Antibody Fv mutants against a Cystobacterineae DUF4177 domain-containing protein

The site on this DUF4177 domain-containing protein from Cystobacterineae is mostly polar. A loop carrying serine, threonine and lysine runs from a charged helix into a proline and a phenylalanine, with strands nearby. An antibody must make up for the water it displaces from the polar groups while covering the limited nonpolar surface.

Target sequence: MAPRRFEYRLVQSQEGRVTFVNGHWAGRVPIEEASRSTKPFESCLSVVDWLQTEGQQGWELVSATVEAAGGQNLTRLYLKRELG

Starting Fv: VH: QITLKESGPTLVKPTQTLTLTCTFSGFSRSTKRVIDSWIRQPPGKALEWLASIMFFDKKHYNPSLKSRLTVTKDTSKNQVVLTMTNMDPVDTATYYCARMTDSNELYWGQGTLVTVSS VL: DIQMTQSPSSLSTSVGDRVTITCRASQDIYNDLAWYQQKPGKAPKLLIYDATTLQSGVASRFSGSGSGTDFTFTISSLQPEDVATYFCQQDYYFPLTFGQGTKLEIK

Structure prediction before any mutation:
């Protein structure tokens, strides 16, 4: 039997919103536009909505961590999906 | 309910650096997701935004003044500080600090008049 | 940058009259507009935020309407204590920008 294989994502969330997936901006407006906004994360999906959407694509949450950075808490989500 | 108070010199000579401190006091439902701003108003003229600092330490500056402005915050002292270099008589204005909360409440300090004159 | 054009620049009217002030943004700011009242020597006082929402503790004779680029501020029945300068501010994008103001007087 061949070993089961997985692919992984590192997801960053700020203020309950998914901001980066594997280091790529996840907001629906370009990052340049978001950077000028008084509500820079408004175009990002909530973590719950994002997880539900990606779960329909086979992604499973493996772990979540919270760390302090730049005067705020960052949440990192580690997800996997089986290749197959 | 929070109170903001600007402090610093009221008279500055041309070319000197102005440092203004905004001190926050009182109670607020949320102090984590705020935007703190400095705004000035020359006598008889419109308000002019100078700088803002967001809760995650992102800073924004008025592009026409950016080389002269620095905004920082010290959360341990509940203070936000504006530094403006190379002051000129045209910079004479009342300087305000303001805080916008995540519930869109906006609080202003009473303002401090800074006169730039030799 | 978003320019805020306010009209009229001054207005003189009678107690009890309806007052209307307009503000136009140079681009779509959705509902991210505030209206302030400022009396001489005082800090601005927020009256309306998000274009239409009355700030807590503000008299109900004040109202705001509009969205996108065209906004209107109304005092339904002018009172003597309403003599002030009124101005709008967009808070959609940095740099934050203000209207030039409307000086309201009683004749």
């Amino acid at each position: 039997m061949a070993p089961r294989r997985f692919e992984y994502r590192l997801v960053q969330s700020q203020e309950g919103r998914v901001t980066f997936v594997n280091g790529h901006w996840a907001g629906r407006v370009p990052i340049e536009e978001a950077s000028r906004s008084t509500k820079p994360f408004e175009s990002c999906l909530s973590v719950v909505d994002w997880l539900q959407t990606e779960g329909q694509q086979g992604w499973e949450l493996v772990s979540a961590t919270v760390e302090a950075a730049g005067g705020q808490n960052l949440t990192r989500l580690y997800l996997k999906r089986e290749l197959g | 309910q929070i109170t903001l108070k600007e402090s610093g010199p009221t008279l500055v000579k041309p070319t000197q650096t102005l440092t203004l401190t905004c001190t926050f006091s009182g109670f607020s439902r949320s102090t984590k997701r705020v935007i703190d701003s400095w705004i000035r108003q020359p006598p008889g003229k419109a308000l002019e935004w100078l700088a803002s600092i967001m809760f995650f330490d992102k800073k924004h500056y008025n592009p026409s003044l950016k080389s002269r402005l620095t905004v920082t915050k010290d959360t341990s002292k509940n203070q936000v500080v504006l530094t403006m270099t190379n002051m000129d008589p045209v910079d004479t204005a009342t300087y305000y600090c303001a805080r916008m909360t995540d519930s869109n409440e906006l609080y202003w300090g009473q303002g401090t008049l800074v006169t730039v004159s030799s | 940058d978003i320019q805020m054009t306010q009209s009229p620049s001054s207005l003189s009217t009678s107690v009890g009259d309806r007052v209307t002030i307009t503000c136009r943004a140079s681009q779509d700011i959705y509902n991210d507009l505030a209206w302030y009242q400022q009396k001489p020597g005082k800090a601005p006082k927020l009256l309306i935020y998000d274009a239409t929402t009355l700030q807590s503790g503000v008299a109900s004779r004040f109202s705001g309407s509009g969205s996108g680029t065209d906004f209107t501020f109304t005092i339904s029945s002018l009172q003597p204590e309403d003599v002030a300068t009124y101005f709008c501010q967009q808070d959609y994008y940095f740099p934050l920008t203000f209207g030039q103001g409307t000086k309201l007087e009683i004749k």

All structures and outcomes here are computed from predicted interfaces, and none is measured. Numbering is sequential along each chain rather than by an antibody scheme. Each mutant is made from the running best, initially the starting Fv.

1. Heavy-chain F56L + light-chain Y92F. F56 rests against target P40, F41 and Q72, and Y92 makes backbone hydrogen bonds with target T38. The pair is predicted to weaken binding and is dropped. No reliable bound arrangement emerges, so contacts cannot explain the loss.

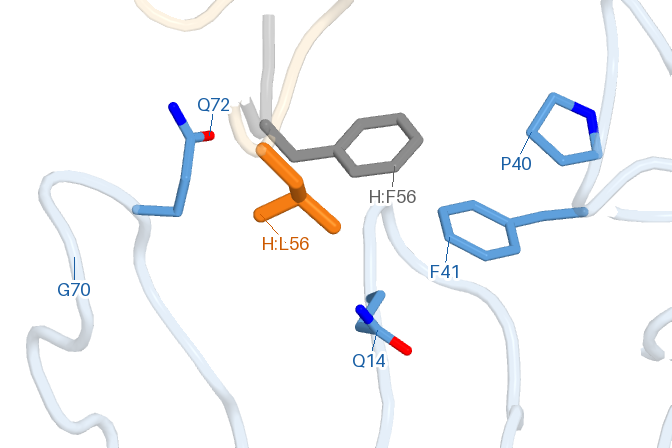
Heavy-chain F56L near target Q14, P40, F41, G70 and Q72, with the old side chain gray, the new one orange and target residues blue. Each close-up shows one of several predicted models, with close polar atoms joined by dashes; the text follows the consensus of the predictions, so the two can differ.

2. Light-chain Y93F + F94I. Y93 hydrogen-bonds to target E33 and lies against E33, R36 and S37. F94 pairs its backbone with that of target R36 and covers S37 and T38. Predicted affinity goes sharply down. The Fv cannot be placed with confidence, and the two mutations cannot be judged separately.

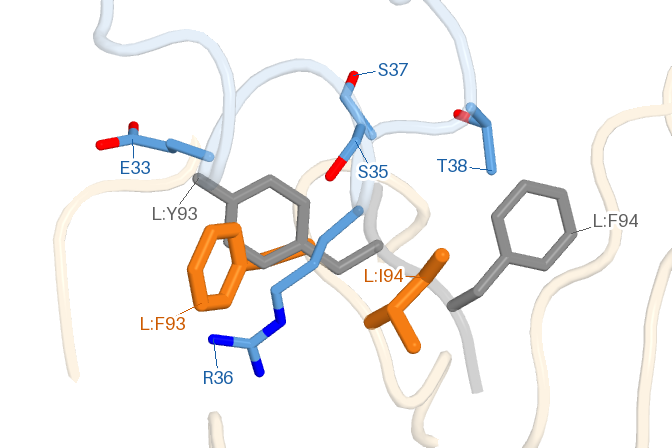
Light-chain Y93F + F94I with target E33, S35, R36, S37 and T38.

3. Light-chain D91L + Y93F. D91 has a backbone hydrogen bond to target T38, and Y93 lies along the target helix, bonded to its E33. Against the running best, this mutant likely wins on binding, and both mutations carry forward. L91 keeps the backbone bond, F93 keeps the packing without the E33 bond, and heavy-chain N104 gains a hydrogen bond to target K39. The tyrosine hydroxyl appears dispensable, and removing a charge at 91 may make water cheaper to displace, though neither effect is isolated.

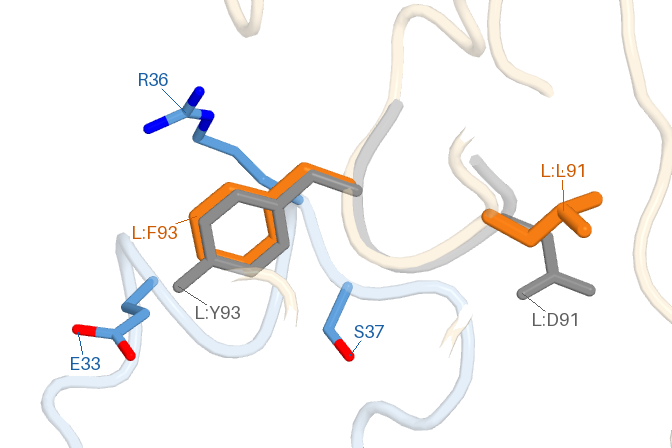
Light-chain D91L + Y93F with target E33, R36 and S37.

4. Heavy-chain F56K + N104S. F56 contacts target P40, F41 and Q72, and N104 bonds to target K39. The prediction is reduced binding. K56 lies against target E15 and Q72, leaving P40 and F41, while S104 only grazes K39. Lost nonpolar cover, the lost hydrogen bond or both could be responsible.

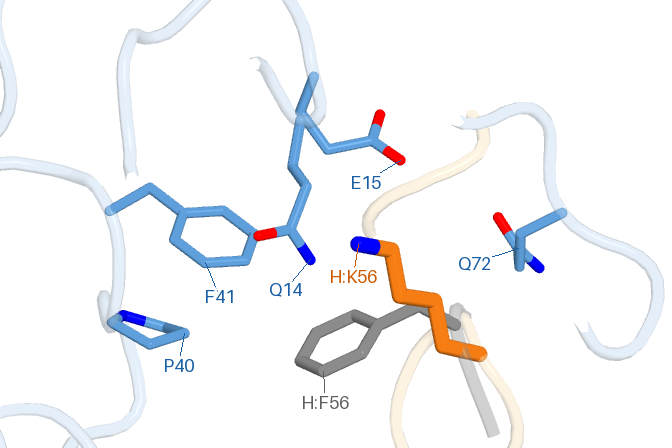
Heavy-chain F56K with target Q14, E15, P40, F41 and Q72.

5. Heavy-chain M54Y. The methionine sits against target T38 and P40. With tyrosine in its place, modelled affinity falls steeply. Y54 keeps both contacts and adds hydrogen bonds to the target backbone at S37 and T38. However, heavy-chain F56 leaves target P40, and light-chain Y92 trades a bond to target T38 for one to E33. A rigid ring probably unsettles neighbours that flexible methionine accommodates.

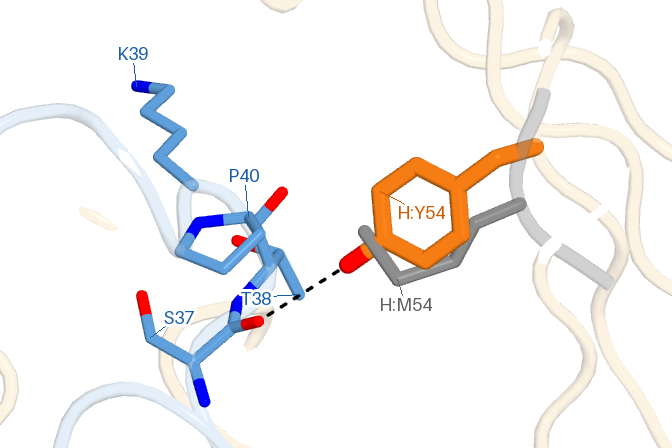
Heavy-chain M54Y with target S37, T38, K39 and P40.

6. Heavy-chain M54Q + light-chain F94L. M54 touches target T38 and P40, and F94 holds the target stretch from R36 to T38. With this pair, expected affinity drops a long way. The model settles on no dependable complex, leaving the new contacts unknown.

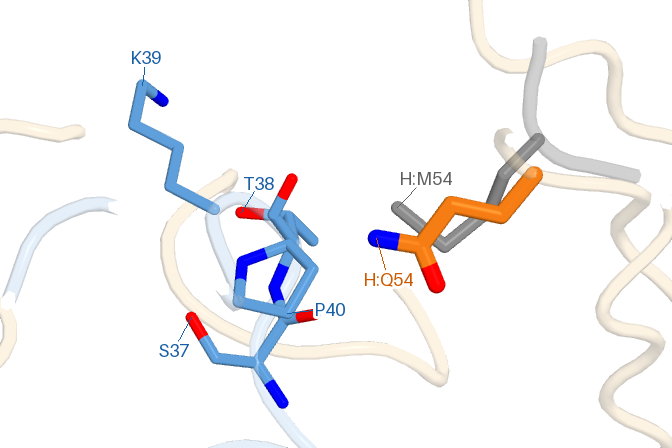
Heavy-chain M54Q, laid onto the earlier design's pose, with target S37, T38, K39 and P40.

7. Light-chain D32W + Y92R. In the running best, D32 only brushes target K39, and Y92 makes backbone bonds with target T38. Binding is predicted to stay about the same, and neither mutation is kept. W32 lies against target K39 and E42, while R92 retains the backbone bonds and forms a salt bridge with target E33. These added contacts may only repay the cost of shedding water.

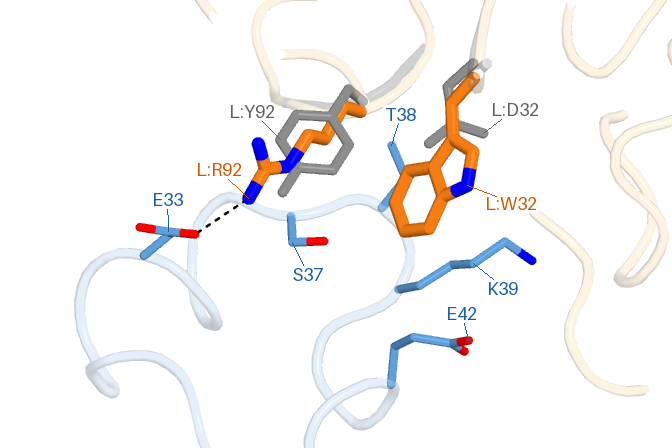
Light-chain D32W + Y92R with target E33, S37, T38, K39 and E42.

8. Light-chain F94L. F94 covers target S37 and T38 and bonds to the backbone of R36. Computed affinity is far down, and no trustworthy pose results. Leucine is also hydrophobic, so the ring's size or flat shape probably matters. This mutation alone could account for the loss in mutant 6.

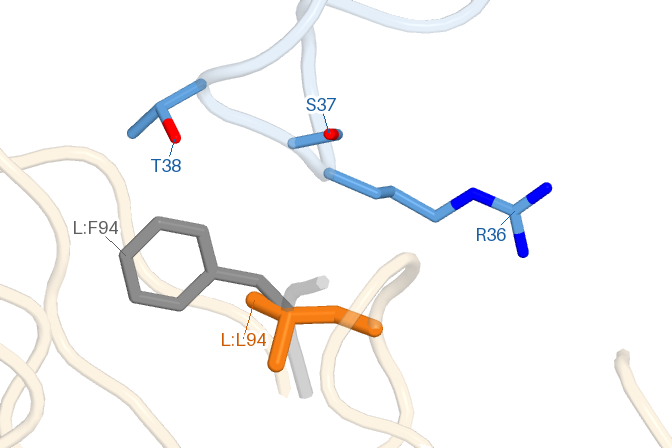
Light-chain F94L with target R36, S37 and T38.

9. Heavy-chain K58I + light-chain Y30S. K58 just reaches target S35, and Y30 has no consistent target contact. This pair likely beats the running best on predicted binding, and both carry forward. I58 only skims target F41, and S30 makes no lasting contact. Elsewhere, heavy-chain F55 moves from target E15 onto P40, F41 and Q72, heavy-chain F56 leaves P40, and heavy-chain N104 loses its bond to target K39. The gain may come indirectly from a resettled CDR-H2 loop, but neither mutation can be credited alone.

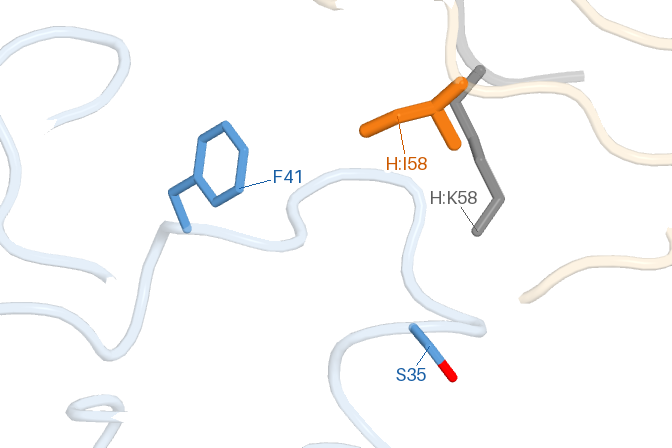
Heavy-chain K58I with target S35 and F41.

10. Heavy-chain R33K + light-chain F94K. R33 leans on target E15, and F94 engages target R36, S37 and T38. The prediction is greatly reduced binding. The complex is too uncertain to read. Losing the F94 ring could suffice, so little can be concluded about R33K.

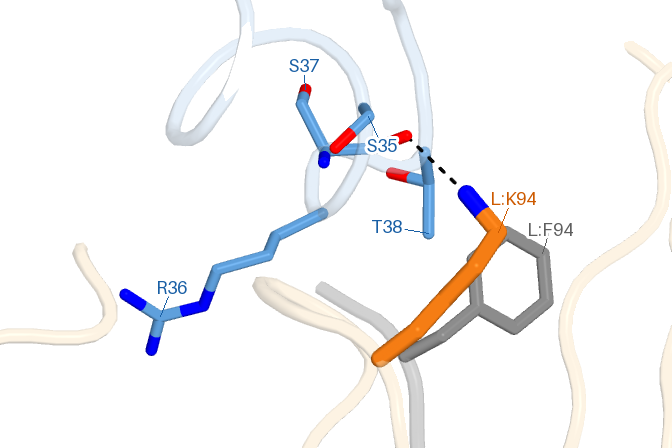
Light-chain F94K with target S35, R36, S37 and T38.

11. Heavy-chain M54F + light-chain L91F. M54 meets target T38 and P40, and L91 has a backbone bond to T38. With both phenylalanines in, modelled affinity falls. Each keeps its predecessor's contacts, but heavy-chain F56 loses target A69 and light-chain Y92 loses a bond to target T38. The resemblance to mutant 5 suggests crowding by a ring at 54, although L91F may contribute.

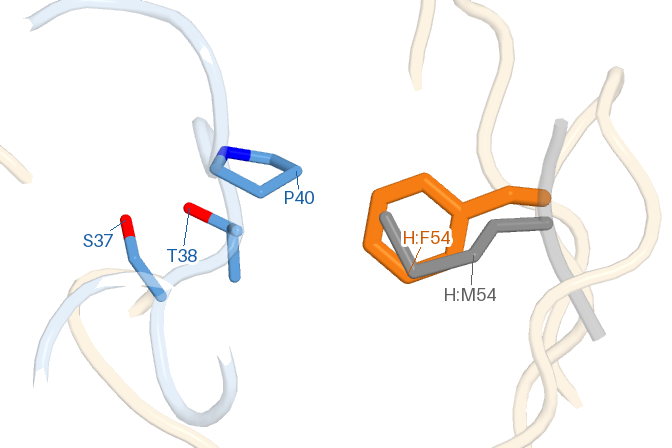
Heavy-chain M54F with target S37, T38 and P40.

12. Heavy-chain F56I + light-chain F94Y. F56 now spans target Q14, E15, F41, A69, Q72, N73 and L74, while F94 holds target R36 to T38. Expected affinity falls heavily. I56 reaches only target F41 and Q72, and heavy-chain M54 and F55 lose contacts on the target loop. Y94 keeps its backbone bond and packing and also leans on target R36. Isoleucine seems too small for the patch, but the added hydroxyl at 94 may also carry a cost.

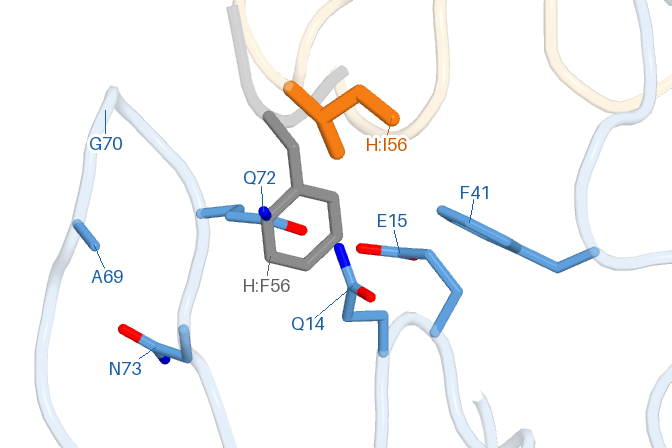
Heavy-chain F56I with target Q14, E15, F41, A69, G70, Q72 and N73.

13. Light-chain F93D + F94Y. F93 lies over target E33, R36 and S37, beside F94 on target R36 to T38. The pair is predicted to weaken binding greatly. No reliable pose is available. Aspartate removes a ring and may repel target E33, yet F94Y is common to this loss and the previous one.

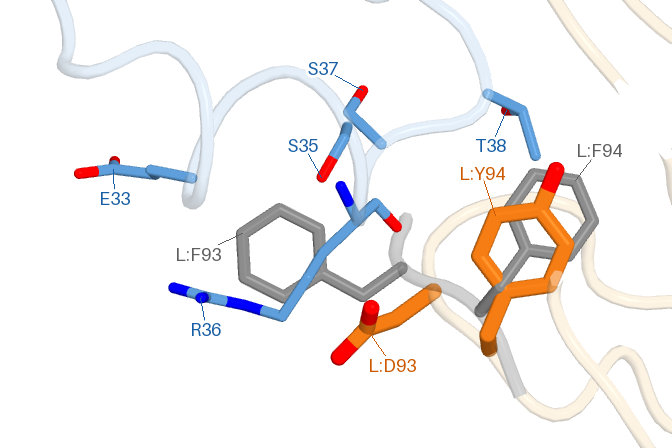
Light-chain F93D + F94Y with target E33, S35, R36, S37 and T38.

14. Heavy-chain K32E. K32 makes glancing contact with target E15 and Q72. Predicted affinity is essentially flat, and the running best stands. E32 only brushes target Q72, so this position is probably too peripheral for a charge reversal to matter.

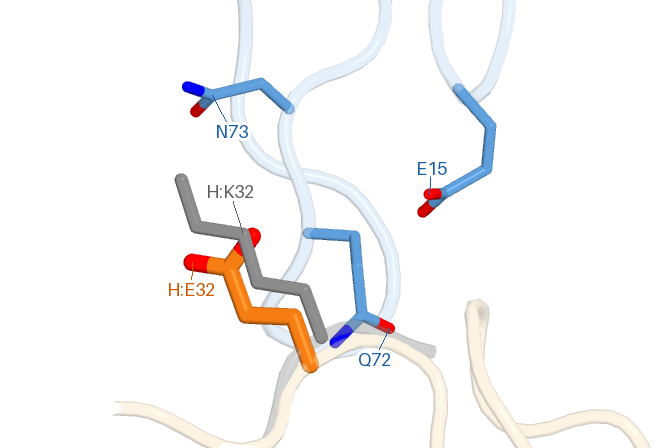
Heavy-chain K32E with target E15, Q72 and N73.

15. Heavy-chain F55G. F55 rests on target P40, F41 and Q72. The mutant is predicted to beat the running best on binding and carries forward. G55 hardly reaches target Q72, and heavy-chain F56 loses target E15, so contacts do not explain the gain. Glycine permits backbone angles that other residues resist and may ease the CDR-H2 turn.

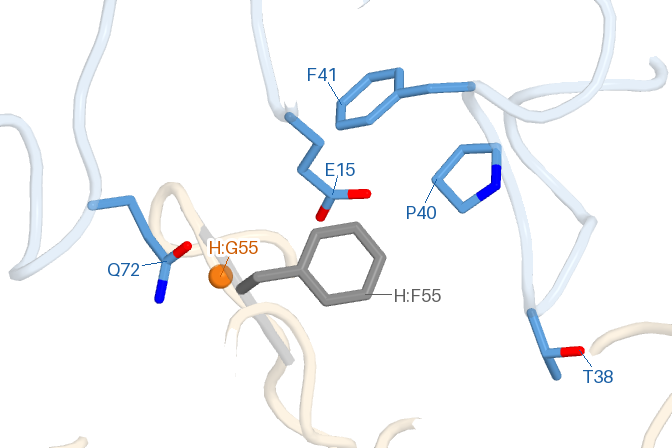
Heavy-chain F55G with target E15, T38, P40, F41 and Q72.

16. Heavy-chain I58L + light-chain F94S. I58 skims target F41, while F94 bonds to target R36 and covers S37 and T38. The prediction is much weaker binding. The Fv shifts, bringing L58 against target W25, I31, A34, S35, P40 and F41 and adding heavy-chain hydrogen bonds to target Q12 and Q14. S94 holds only target R36, heavy-chain F56 loses target F41 and A69, and heavy-chain R33 leaves target E15. The new contacts apparently cannot replace those given up.

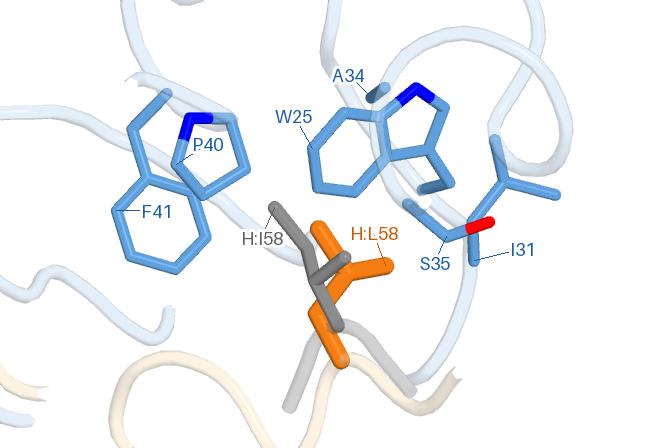
Heavy-chain I58L, with the old binder laid onto the new pose, near target W25, I31, A34, S35, P40 and F41.

17. Light-chain Y92S. Y92 makes backbone hydrogen bonds with target T38. With serine in, modelled affinity roughly holds, and the running best is retained. S92 makes the same bonds, suggesting that this position works through its main chain, as it also does with arginine.

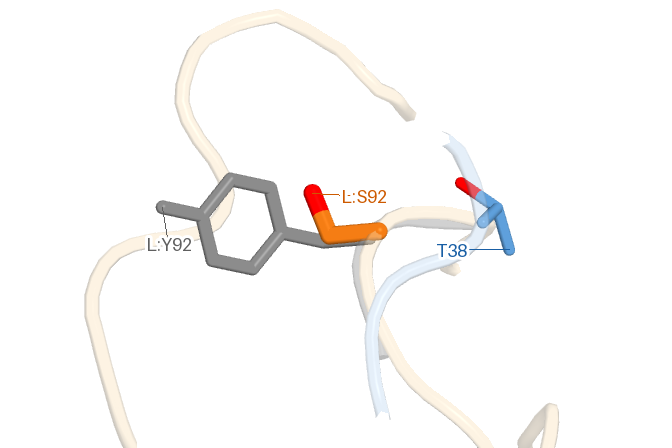
Light-chain Y92S with target T38.

The overall best is mutant 15, which carries heavy-chain F55G + K58I and light-chain Y30S + D91L + Y93F. It is predicted to bind far better than the start, with a confidently modelled interface.

Final Fv: VH: QITLKESGPTLVKPTQTLTLTCTFSGFSRSTKRVIDSWIRQPPGKALEWLASIMGFDIKHYNPSLKSRLTVTKDTSKNQVVLTMTNMDPVDTATYYCARMTDSNELYWGQGTLVTVSS VL: DIQMTQSPSSLSTSVGDRVTITCRASQDISNDLAWYQQKPGKAPKLLIYDATTLQSGVASRFSGSGSGTDFTFTISSLQPEDVATYFCQQLYFFPLTFGQGTKLEIK

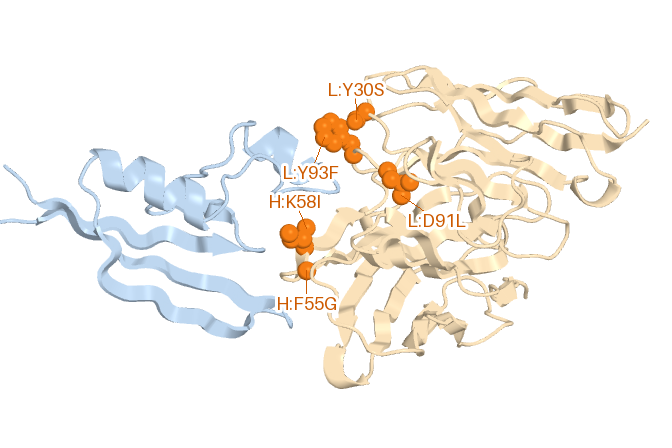
The whole final complex, with the target pale blue, the binder pale orange and side chains that differ from the start as orange spheres.

The predictions favor a binder that meets target R36 and T38 with backbone hydrogen bonds from light-chain 91, 92 and 94, and covers that stretch with rings. Phenylalanine at light-chain 94 is the clearest preference: every mutant replacing it fares much worse, though only leucine is tested alone. Leucine at light-chain 91 and phenylalanine at 93 are favored together, while 92 tolerates quite different side chains. Light-chain D32 forms a salt bridge with target K39 but appears replaceable.

On the heavy chain, the predictions favor flexible methionine at 54 against target P40, glycine at 55, and phenylalanine at 56 spanning target F41 and the neighbouring strands, although the evidence at 56 comes from paired mutations. Isoleucine at 58 is favored together with light-chain S30. Heavy-chain R33, I35 and H60 contact target E15, T38 and S35 respectively, but none is tested alone. The changes to avoid are rings at heavy-chain 54, non-aromatic residues at heavy-chain 56, replacements of light-chain F94, and extra contacts that come at the expense of the hold on the target loop.